Engineer: The target is a bacterial chemotaxis phosphatase CheX-like domain-containing protein.
Target sequence: MANTKKIQELLMNSIFEVFEKMFFVFLEPFDEDIQYDMVTSIKFSGPIKGEIKTYLSRGVASLMVQNMLGLAPKDITDKTLEDCAKEALNMIAGSFLNKLDSAQVFDLSIPEYEGKTGKFNEDKDSNAILNLTFDSDDQYLGISMNLETEQK
Starting minibinder sequence: SEEFIELRIIFLESSASKAQDTLRRPQTQREYESGLKGARRALKIVGEVEPEASPEHAPELAQLRAILEDAAERLGKLAAKAKRENARRQ

A model of the two together, with the target as the first chain:
Amino acid sequence: MANTKKIQELLMNSIFEVFEKMFFVFLEPFDEDIQYDMVTSIKFSGPIKGEIKTYLSRGVASLMVQNMLGLAPKDITDKTLEDCAKEALNMIAGSFLNKLDSAQVFDLSIPEYEGKTGKFNEDKDSNAILNLTFDSDDQYLGISMNLETEQK
Amino acid sequence: SEEFIELRIIFLESSASKAQDTLRRPQTQREYESGLKGARRALKIVGEVEPEASPEHAPELAQLRAILEDAAERLGKLAAKAKRENARRQ
Repeated sequence: MANTKKIQELLMNSIFEVFEKMFFVFLEPFDEDIQYDMVTSIKFSGPIKGEIKTYLSRGVASLMVQNMLGLAPKDITDKTLEDCAKEALNMIAGSFLNKLDSAQVFDLSIPEYEGKTGKFNEDKDSNAILNLTFDSDDQYLGISMNLETEQK
Repeated sequence: SEEFIELRIIFLESSASKAQDTLRRPQTQREYESGLKGARRALKIVGEVEPEASPEHAPELAQLRAILEDAAERLGKLAAKAKRENARRQ
């Protein structure tokens, strides 16, 4: 079993890889509360079970769509933002699980999306093993991860 | 806070590892430029963390700075070389 610091490193690497390579968005750690407009969640199961949630500002999601799809801001719809957020989380989760243990089989849920405005520190799961916030040019990302303890 | 300092140190360790991985094998111009930007961003963060971190972190931060400085120099050279090679194909 990887310890919490190792799990945090693997998740951060996966986030940075996806955002930098697919979306050309360069994140750095942030220590203030963030406002978000979108929550996406994905569950995974296998040798371990857990859930990853992303909390995006509309601004960062718009940059992701523009960089990935080449759309002008006027052509971006709420559906496009939703689809991009789901795909980003799917890629992050897949990358994370592969880094965690590439020999193990994990099942990923379909990402669930909620267009919900809020504040990360007020809304995050206090029981999550990780709660991280990031900044890229005043556009924000929050990430939480919860792991279920295996009974043995 | 100490928790945030620890988080930024993890970010720096990750950044250093990624920069070294990029240098380990041939990459595209875009990948070298991306790695260079990441290394430079990480060096900026080292400068912000060093004055705030407790002295026990100083040896690791110095090592991370050295790794990132070397990586940025080498990535810059590789990016420039890849750029010249791509220009010749046009």

Analyst: All the structures and binding outcomes we discuss are computed, not measured.

Engineer: Does the binder mutation I45A compromise binding relative to the starting design?

Analyst: No, it's a predicted improvement, and it becomes the template, the design that later mutations build on. Ile45, in the binder's second helix, only grazes target Glu28, and alanine makes no lasting contact. Elsewhere, binder Phe11 gains packing against target Glu28 and binder Ser14 against target Phe16, while binder Arg8 leaves target Pro29. Removing bulk may let the first helix settle more comfortably.

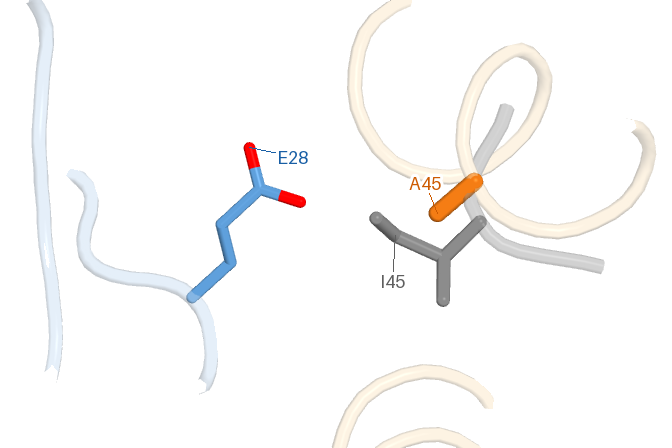
I45A beside target Glu28, with the old side chain in gray, the new one in orange and the target in blue. Dashes in these pictures mark polar contacts in a single prediction; the discussion ignores those that don't recur across predictions.

Engineer: Can you tell me how binding shifts, if at all, with A45G?

Analyst: It shifts sharply downward in the prediction, so Ala45 stays. The glycine variant has no reliably placed complex, leaving no contacts to compare. Since alanine has no steady hold on the target to lose, a plausible cause is that flexible glycine destabilizes the second helix.

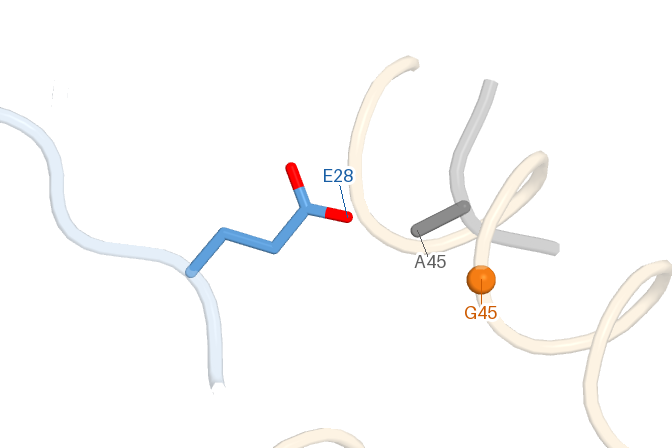
A45G, shown with target Glu28.

Engineer: Might the F11Y variant be expected to bind more poorly?

Analyst: No; it is expected to bind better, and Tyr11 joins the template. Either ring at this first-helix position rests against target Phe16, Glu28 and Pro29, and binder Ser34 now also meets target Phe24. Tyrosine preserves the aromatic packing, but its hydroxyl shows no hydrogen bond to the target, so the local contacts don't explain the gain.

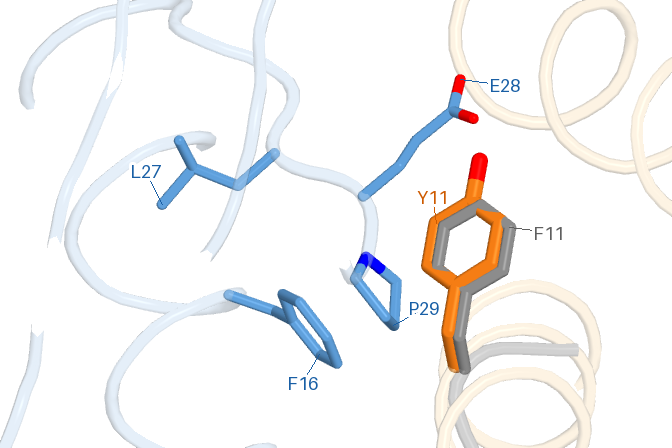
F11Y among target Phe16, Leu27, Glu28 and Pro29.

Engineer: Does F4T compromise binding relative to the template?

Analyst: Yes, predicted binding suffers badly, and Phe4 is kept. Near the start of the first helix, its ring spans Pro29, Phe30 and Asp31 in a target loop, whereas threonine reaches only Asp31. Binder Ser34 also loses its packing on target Phe24, as do binder Lys37 and Arg41 on target Phe26. A small polar side chain seems unable to anchor this end of the helix.

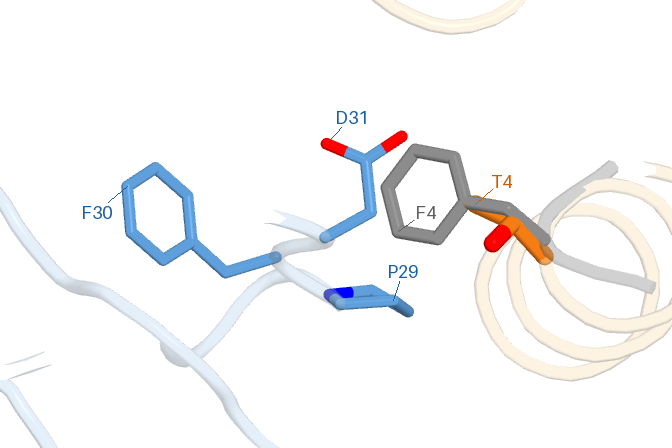
F4T beside target Pro29, Phe30 and Asp31.

Engineer: How does binding shift, if at all, with E6D?

Analyst: It doesn't shift appreciably in the prediction, so the template keeps Glu6. This first-helix glutamate forms a salt bridge with target Lys5, which the shorter aspartate hardly reaches. That bridge apparently contributes little, as is common for charge pairs that compete with water.

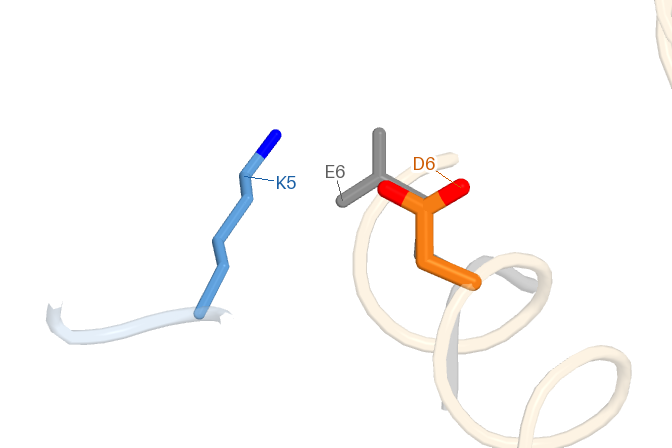
E6D, shown with target Lys5.

Engineer: Might I10E be expected to bind the target more poorly?

Analyst: Yes, much poorer binding is expected, and Ile10 remains. From the first helix, isoleucine packs against target Glu9 and Met12. Glutamate keeps the Met12 contact and hydrogen-bonds to target Gln8, but gives up the Glu9 packing, and binder Ser14 slips off target Phe16. Even though binder Glu13 no longer sits near the like charge of target Glu9, putting a carboxylate against a greasy methionine probably costs too much.

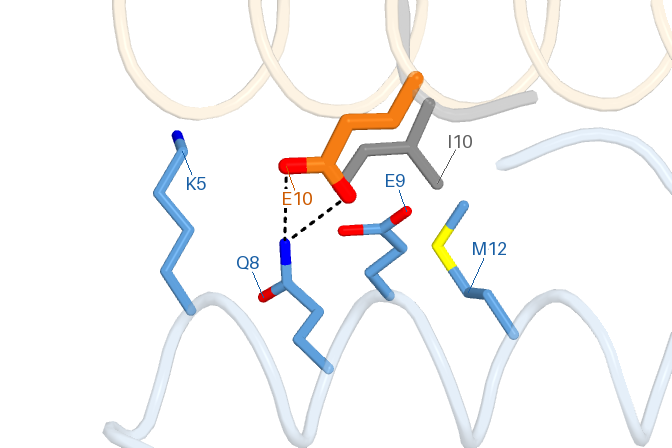
I10E with target Lys5, Gln8, Glu9 and Met12.

Engineer: Does F4Q compromise binding compared with the template?

Analyst: Yes, it weakens predicted binding, so it is set aside. Like threonine, glutamine retains target Asp31 but loses Pro29 and Phe30. Binder Arg8 gains a hydrogen bond to the backbone of target Pro29, which may soften the loss. Both polar replacements suggest that this loop prefers a sizeable hydrophobic partner.

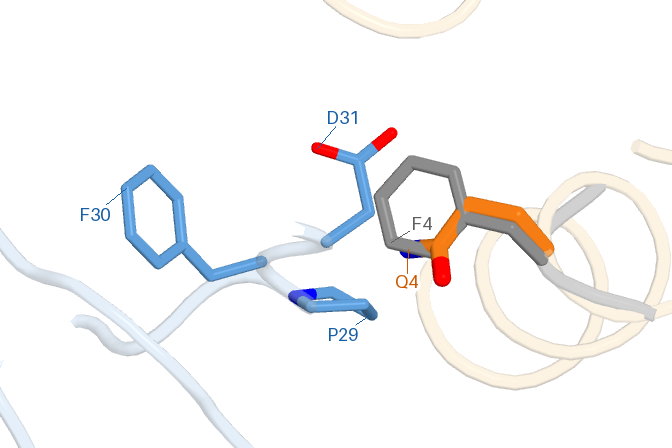
F4Q beside target Pro29, Phe30 and Asp31.

Engineer: Could you tell me whether binding shifts with K37R?

Analyst: It shifts downward in the model, and the template is unchanged. Lys37, in the binder's second helix, lies against target Phe26, while arginine finds no stable partner. Binder Lys18 gains packing on target Glu20, but binder Ser34 parts from target Phe24. The charge is the same, so the broader guanidinium group may simply fit this spot less well.

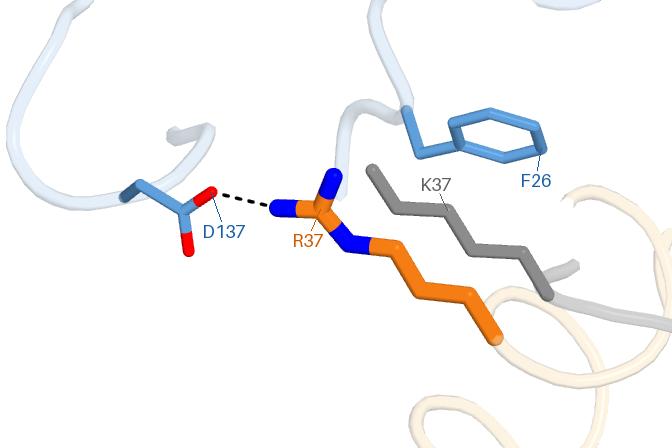
K37R with target Phe26 and Asp137.

Engineer: Should we expect the S14A variant to bind more poorly?

Analyst: Yes, far poorer binding is predicted, so Ser14 stays. This first-helix serine hydrogen-bonds to target Asn13 and sits against target Phe16. Alanine preserves the packing but lacks the hydroxyl. With no other contact changing, the missing hydrogen bond is the likely reason for the large drop.

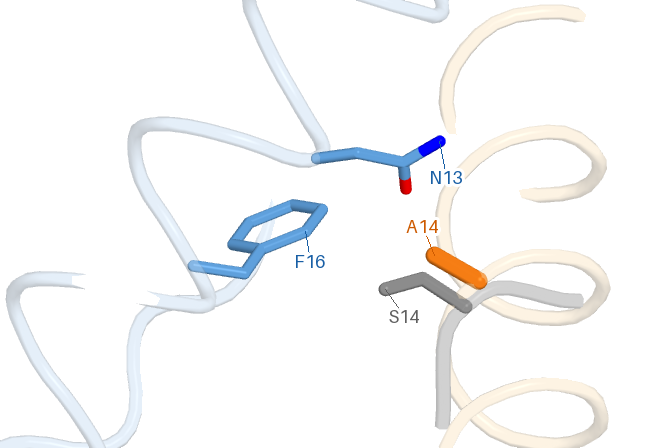
S14A beside target Asn13 and Phe16.

Engineer: Is binding compromised by R8L, relative to the template?

Analyst: Yes, severely in the prediction, and Arg8 is retained. In the current template this first-helix arginine touches target Pro29, and leucine does too. The only contact lost is the distant one between binder Ser34 and target Phe24, so the contacts don't account well for a drop this large. Arginine's charge or reach may matter.

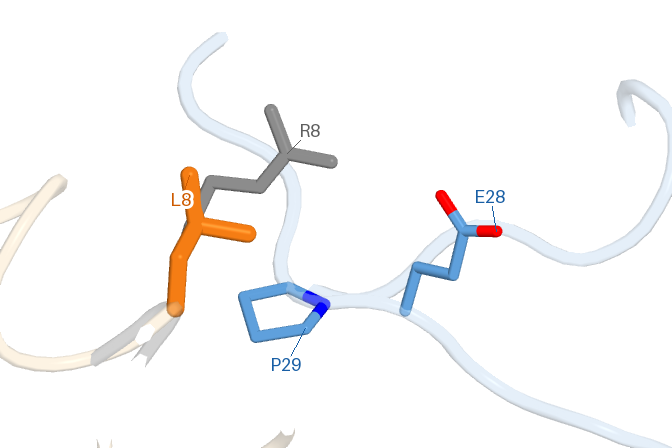
R8L with target Glu28 and Pro29.

Engineer: Which way does binding shift, if at all, with Y11W?

Analyst: It shifts steeply downward in the model, so the template keeps Tyr11. Tryptophan still contacts target Phe16, Glu28 and Pro29, and adds a hydrogen bond to the backbone of target Leu27. But the second helix pays: binder Ser34 loses target Phe24, binder Lys37 loses target Phe26, and binder Arg41 loses its hydrogen bond to that residue's backbone. The larger ring may wedge the target loop away from that helix.

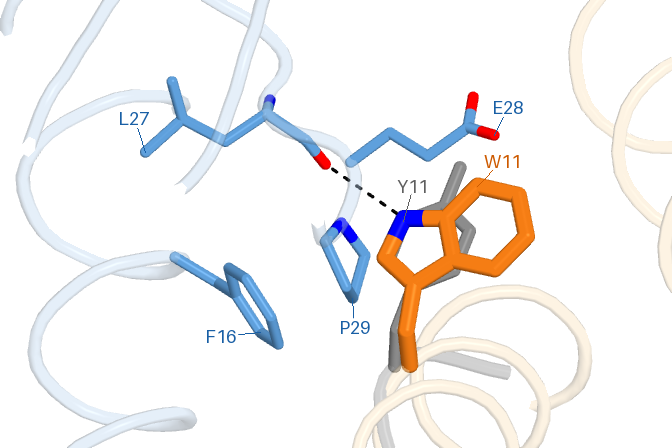
Y11W among target Phe16, Leu27, Glu28 and Pro29.

Engineer: Might K37E be expected to bind more poorly?

Analyst: No; better binding is predicted, and Glu37 enters the template. Glutamate leans on target Phe26 as lysine does, while binder Arg41 loses its hydrogen bond to the Phe26 backbone and its salt bridge with target Glu28. These changes don't explain an improvement. One possibility is that glutamate steadies the binder's second helix by pairing with Arg41, a turn away, which neither lysine nor arginine could do.

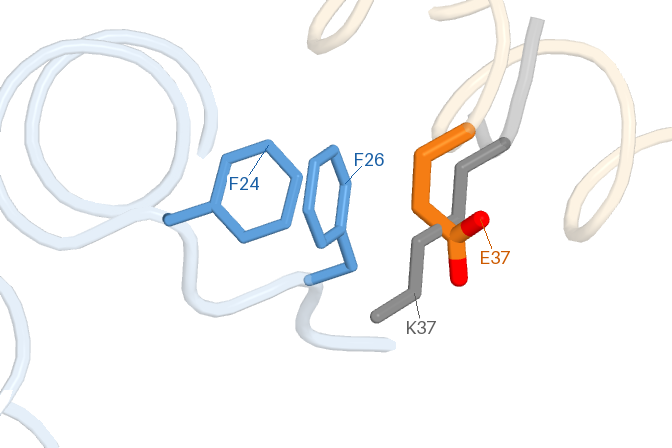
K37E beside target Phe24 and Phe26.

Engineer: Does F4M compromise binding relative to this template?

Analyst: No, it roughly matches it in the prediction, and Phe4 stays. Methionine gives up target Phe30 but holds Pro29 and Asp31. Since threonine and glutamine both lose Pro29, hydrophobic cover of that proline looks more important than an aromatic ring as such.

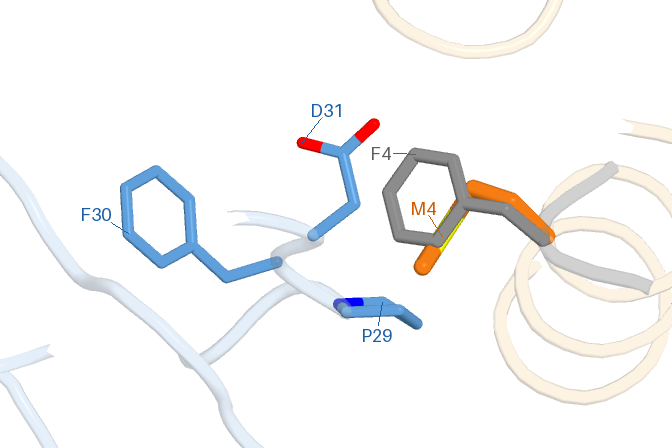
F4M beside target Pro29, Phe30 and Asp31.

Engineer: Can you say how binding shifts, if it does, with S14T?

Analyst: Predicted binding shifts downward, so serine is kept. Threonine maintains the hydrogen bond to target Asn13 and the contact with target Phe16, and adds packing against Asn13. Keeping the hydroxyl may be why the penalty is milder than in the alanine round, while the extra methyl probably crowds a tight site or suits the helix less well.

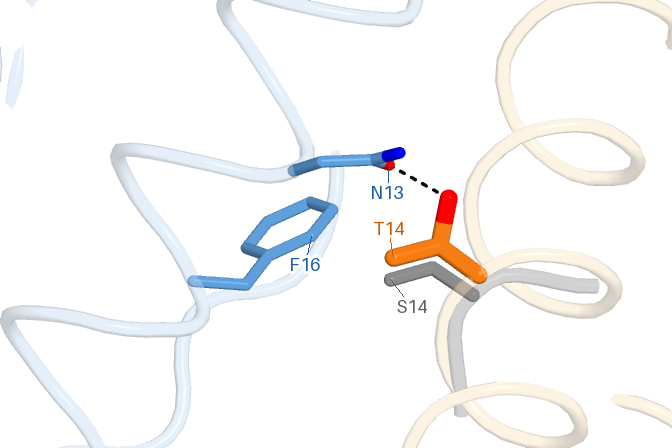
S14T with target Asn13 and Phe16.

Engineer: Would the K18I variant be expected to bind more poorly?

Analyst: No; it is modelled to bind better, and Ile18 is carried forward. This first-helix position trades a salt bridge with target Glu20 for packing on target Phe16 and Glu17. Binder Asp21 also forms a salt bridge with target Lys21, and binder Arg30 meets target Phe24 and hydrogen-bonds to the backbone of target Asn67. Covering the Phe16 ring with a hydrophobic side chain may seat this whole end of the binder more closely.

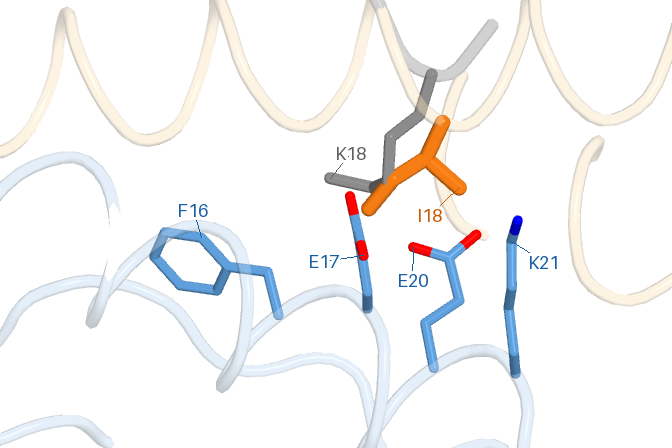
K18I among target Phe16, Glu17, Glu20 and Lys21.

Engineer: Does S34F compromise binding against the template?

Analyst: No, predicted binding is about level, so Ser34 remains. From the second helix, serine touches target Phe24 and hydrogen-bonds to the backbone of target Glu20. Phenylalanine spreads over target Glu20, Phe24, Val25 and Phe26, but that hydrogen bond goes, along with the one from binder Arg30 to target Asn67. The wider packing and the lost bonds appear to cancel.

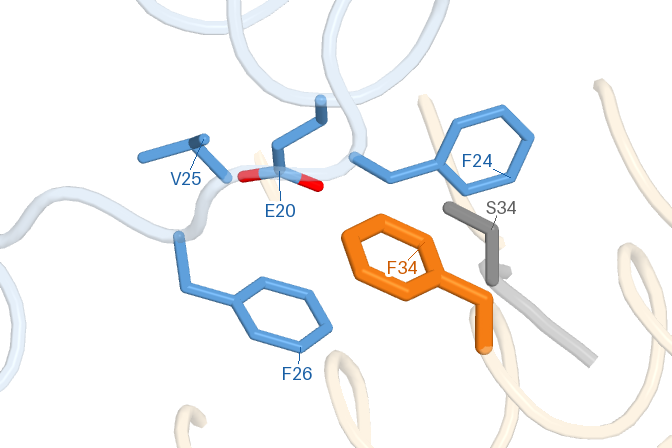
S34F with target Glu20, Phe24, Val25 and Phe26.

Engineer: What shift in binding, if any, comes with G47S?

Analyst: Essentially none is predicted, and Gly47 stays. Neither residue at this second-helix position makes a persistent contact with the target, so the added hydroxyl presumably has nothing to offer the interface.

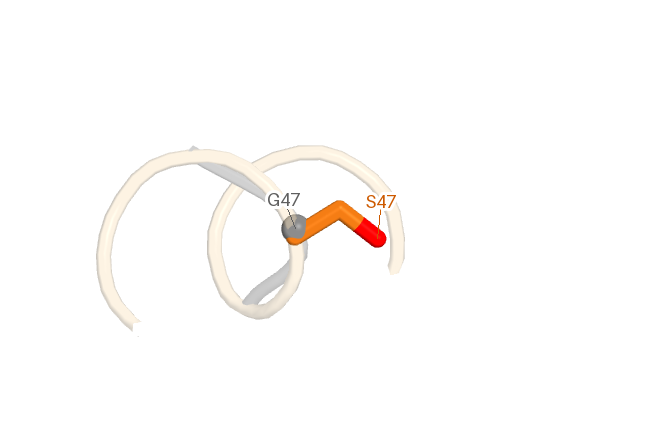
G47S, with no target residue near enough to be drawn.

Engineer: Which design ranks highest overall?

Analyst: The one combining I45A, F11Y, K37E and K18I. It is predicted to bind far better than the starting design, with a confidently modelled interface.
Final sequence: SEEFIELRIIYLESSASIAQDTLRRPQTQREYESGLEGARRALKAVGEVEPEASPEHAPELAQLRAILEDAAERLGKLAAKAKRENARRQ

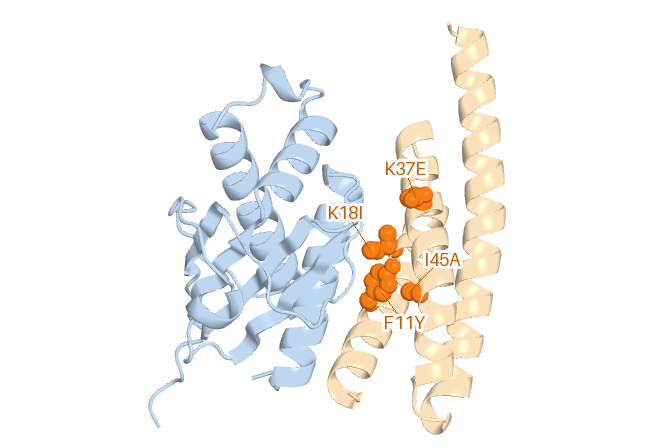
The whole final complex, with the target in pale blue, the binder in pale orange and the side chains that differ from the start as orange spheres.

Engineer: What does this target want from a binder?

Analyst: The predictions favor a largely hydrophobic face on the binder's first helix. That means phenylalanine or methionine at position 4 over target Pro29, isoleucine at 10 against target Met12, tyrosine at 11 between target Phe16 and Pro29, and isoleucine at 18 on Phe16. Binder Leu7 also packs here, though no round varies it. Within that face, position 14 does best with serine's small hydroxyl for target Asn13, and position 8 prefers arginine to leucine.

On the second helix, they favor glutamate at 37 beside target Phe26 and a small, helix-friendly alanine at 45. Binder Arg30, Ser34 and Arg41 help hold the target loop bearing Phe24 and Phe26, while binder positions 6, 34 and 47 tolerate the replacements tried.

They disfavor polar residues at binder position 4, a negative charge at 10, arginine at 37, glycine at 45, loss of the hydroxyl at 14, and excess bulk at 11, 14 or 45. An added hydrogen bond or broader packing is no assurance of better predicted binding when other contacts are given up for it.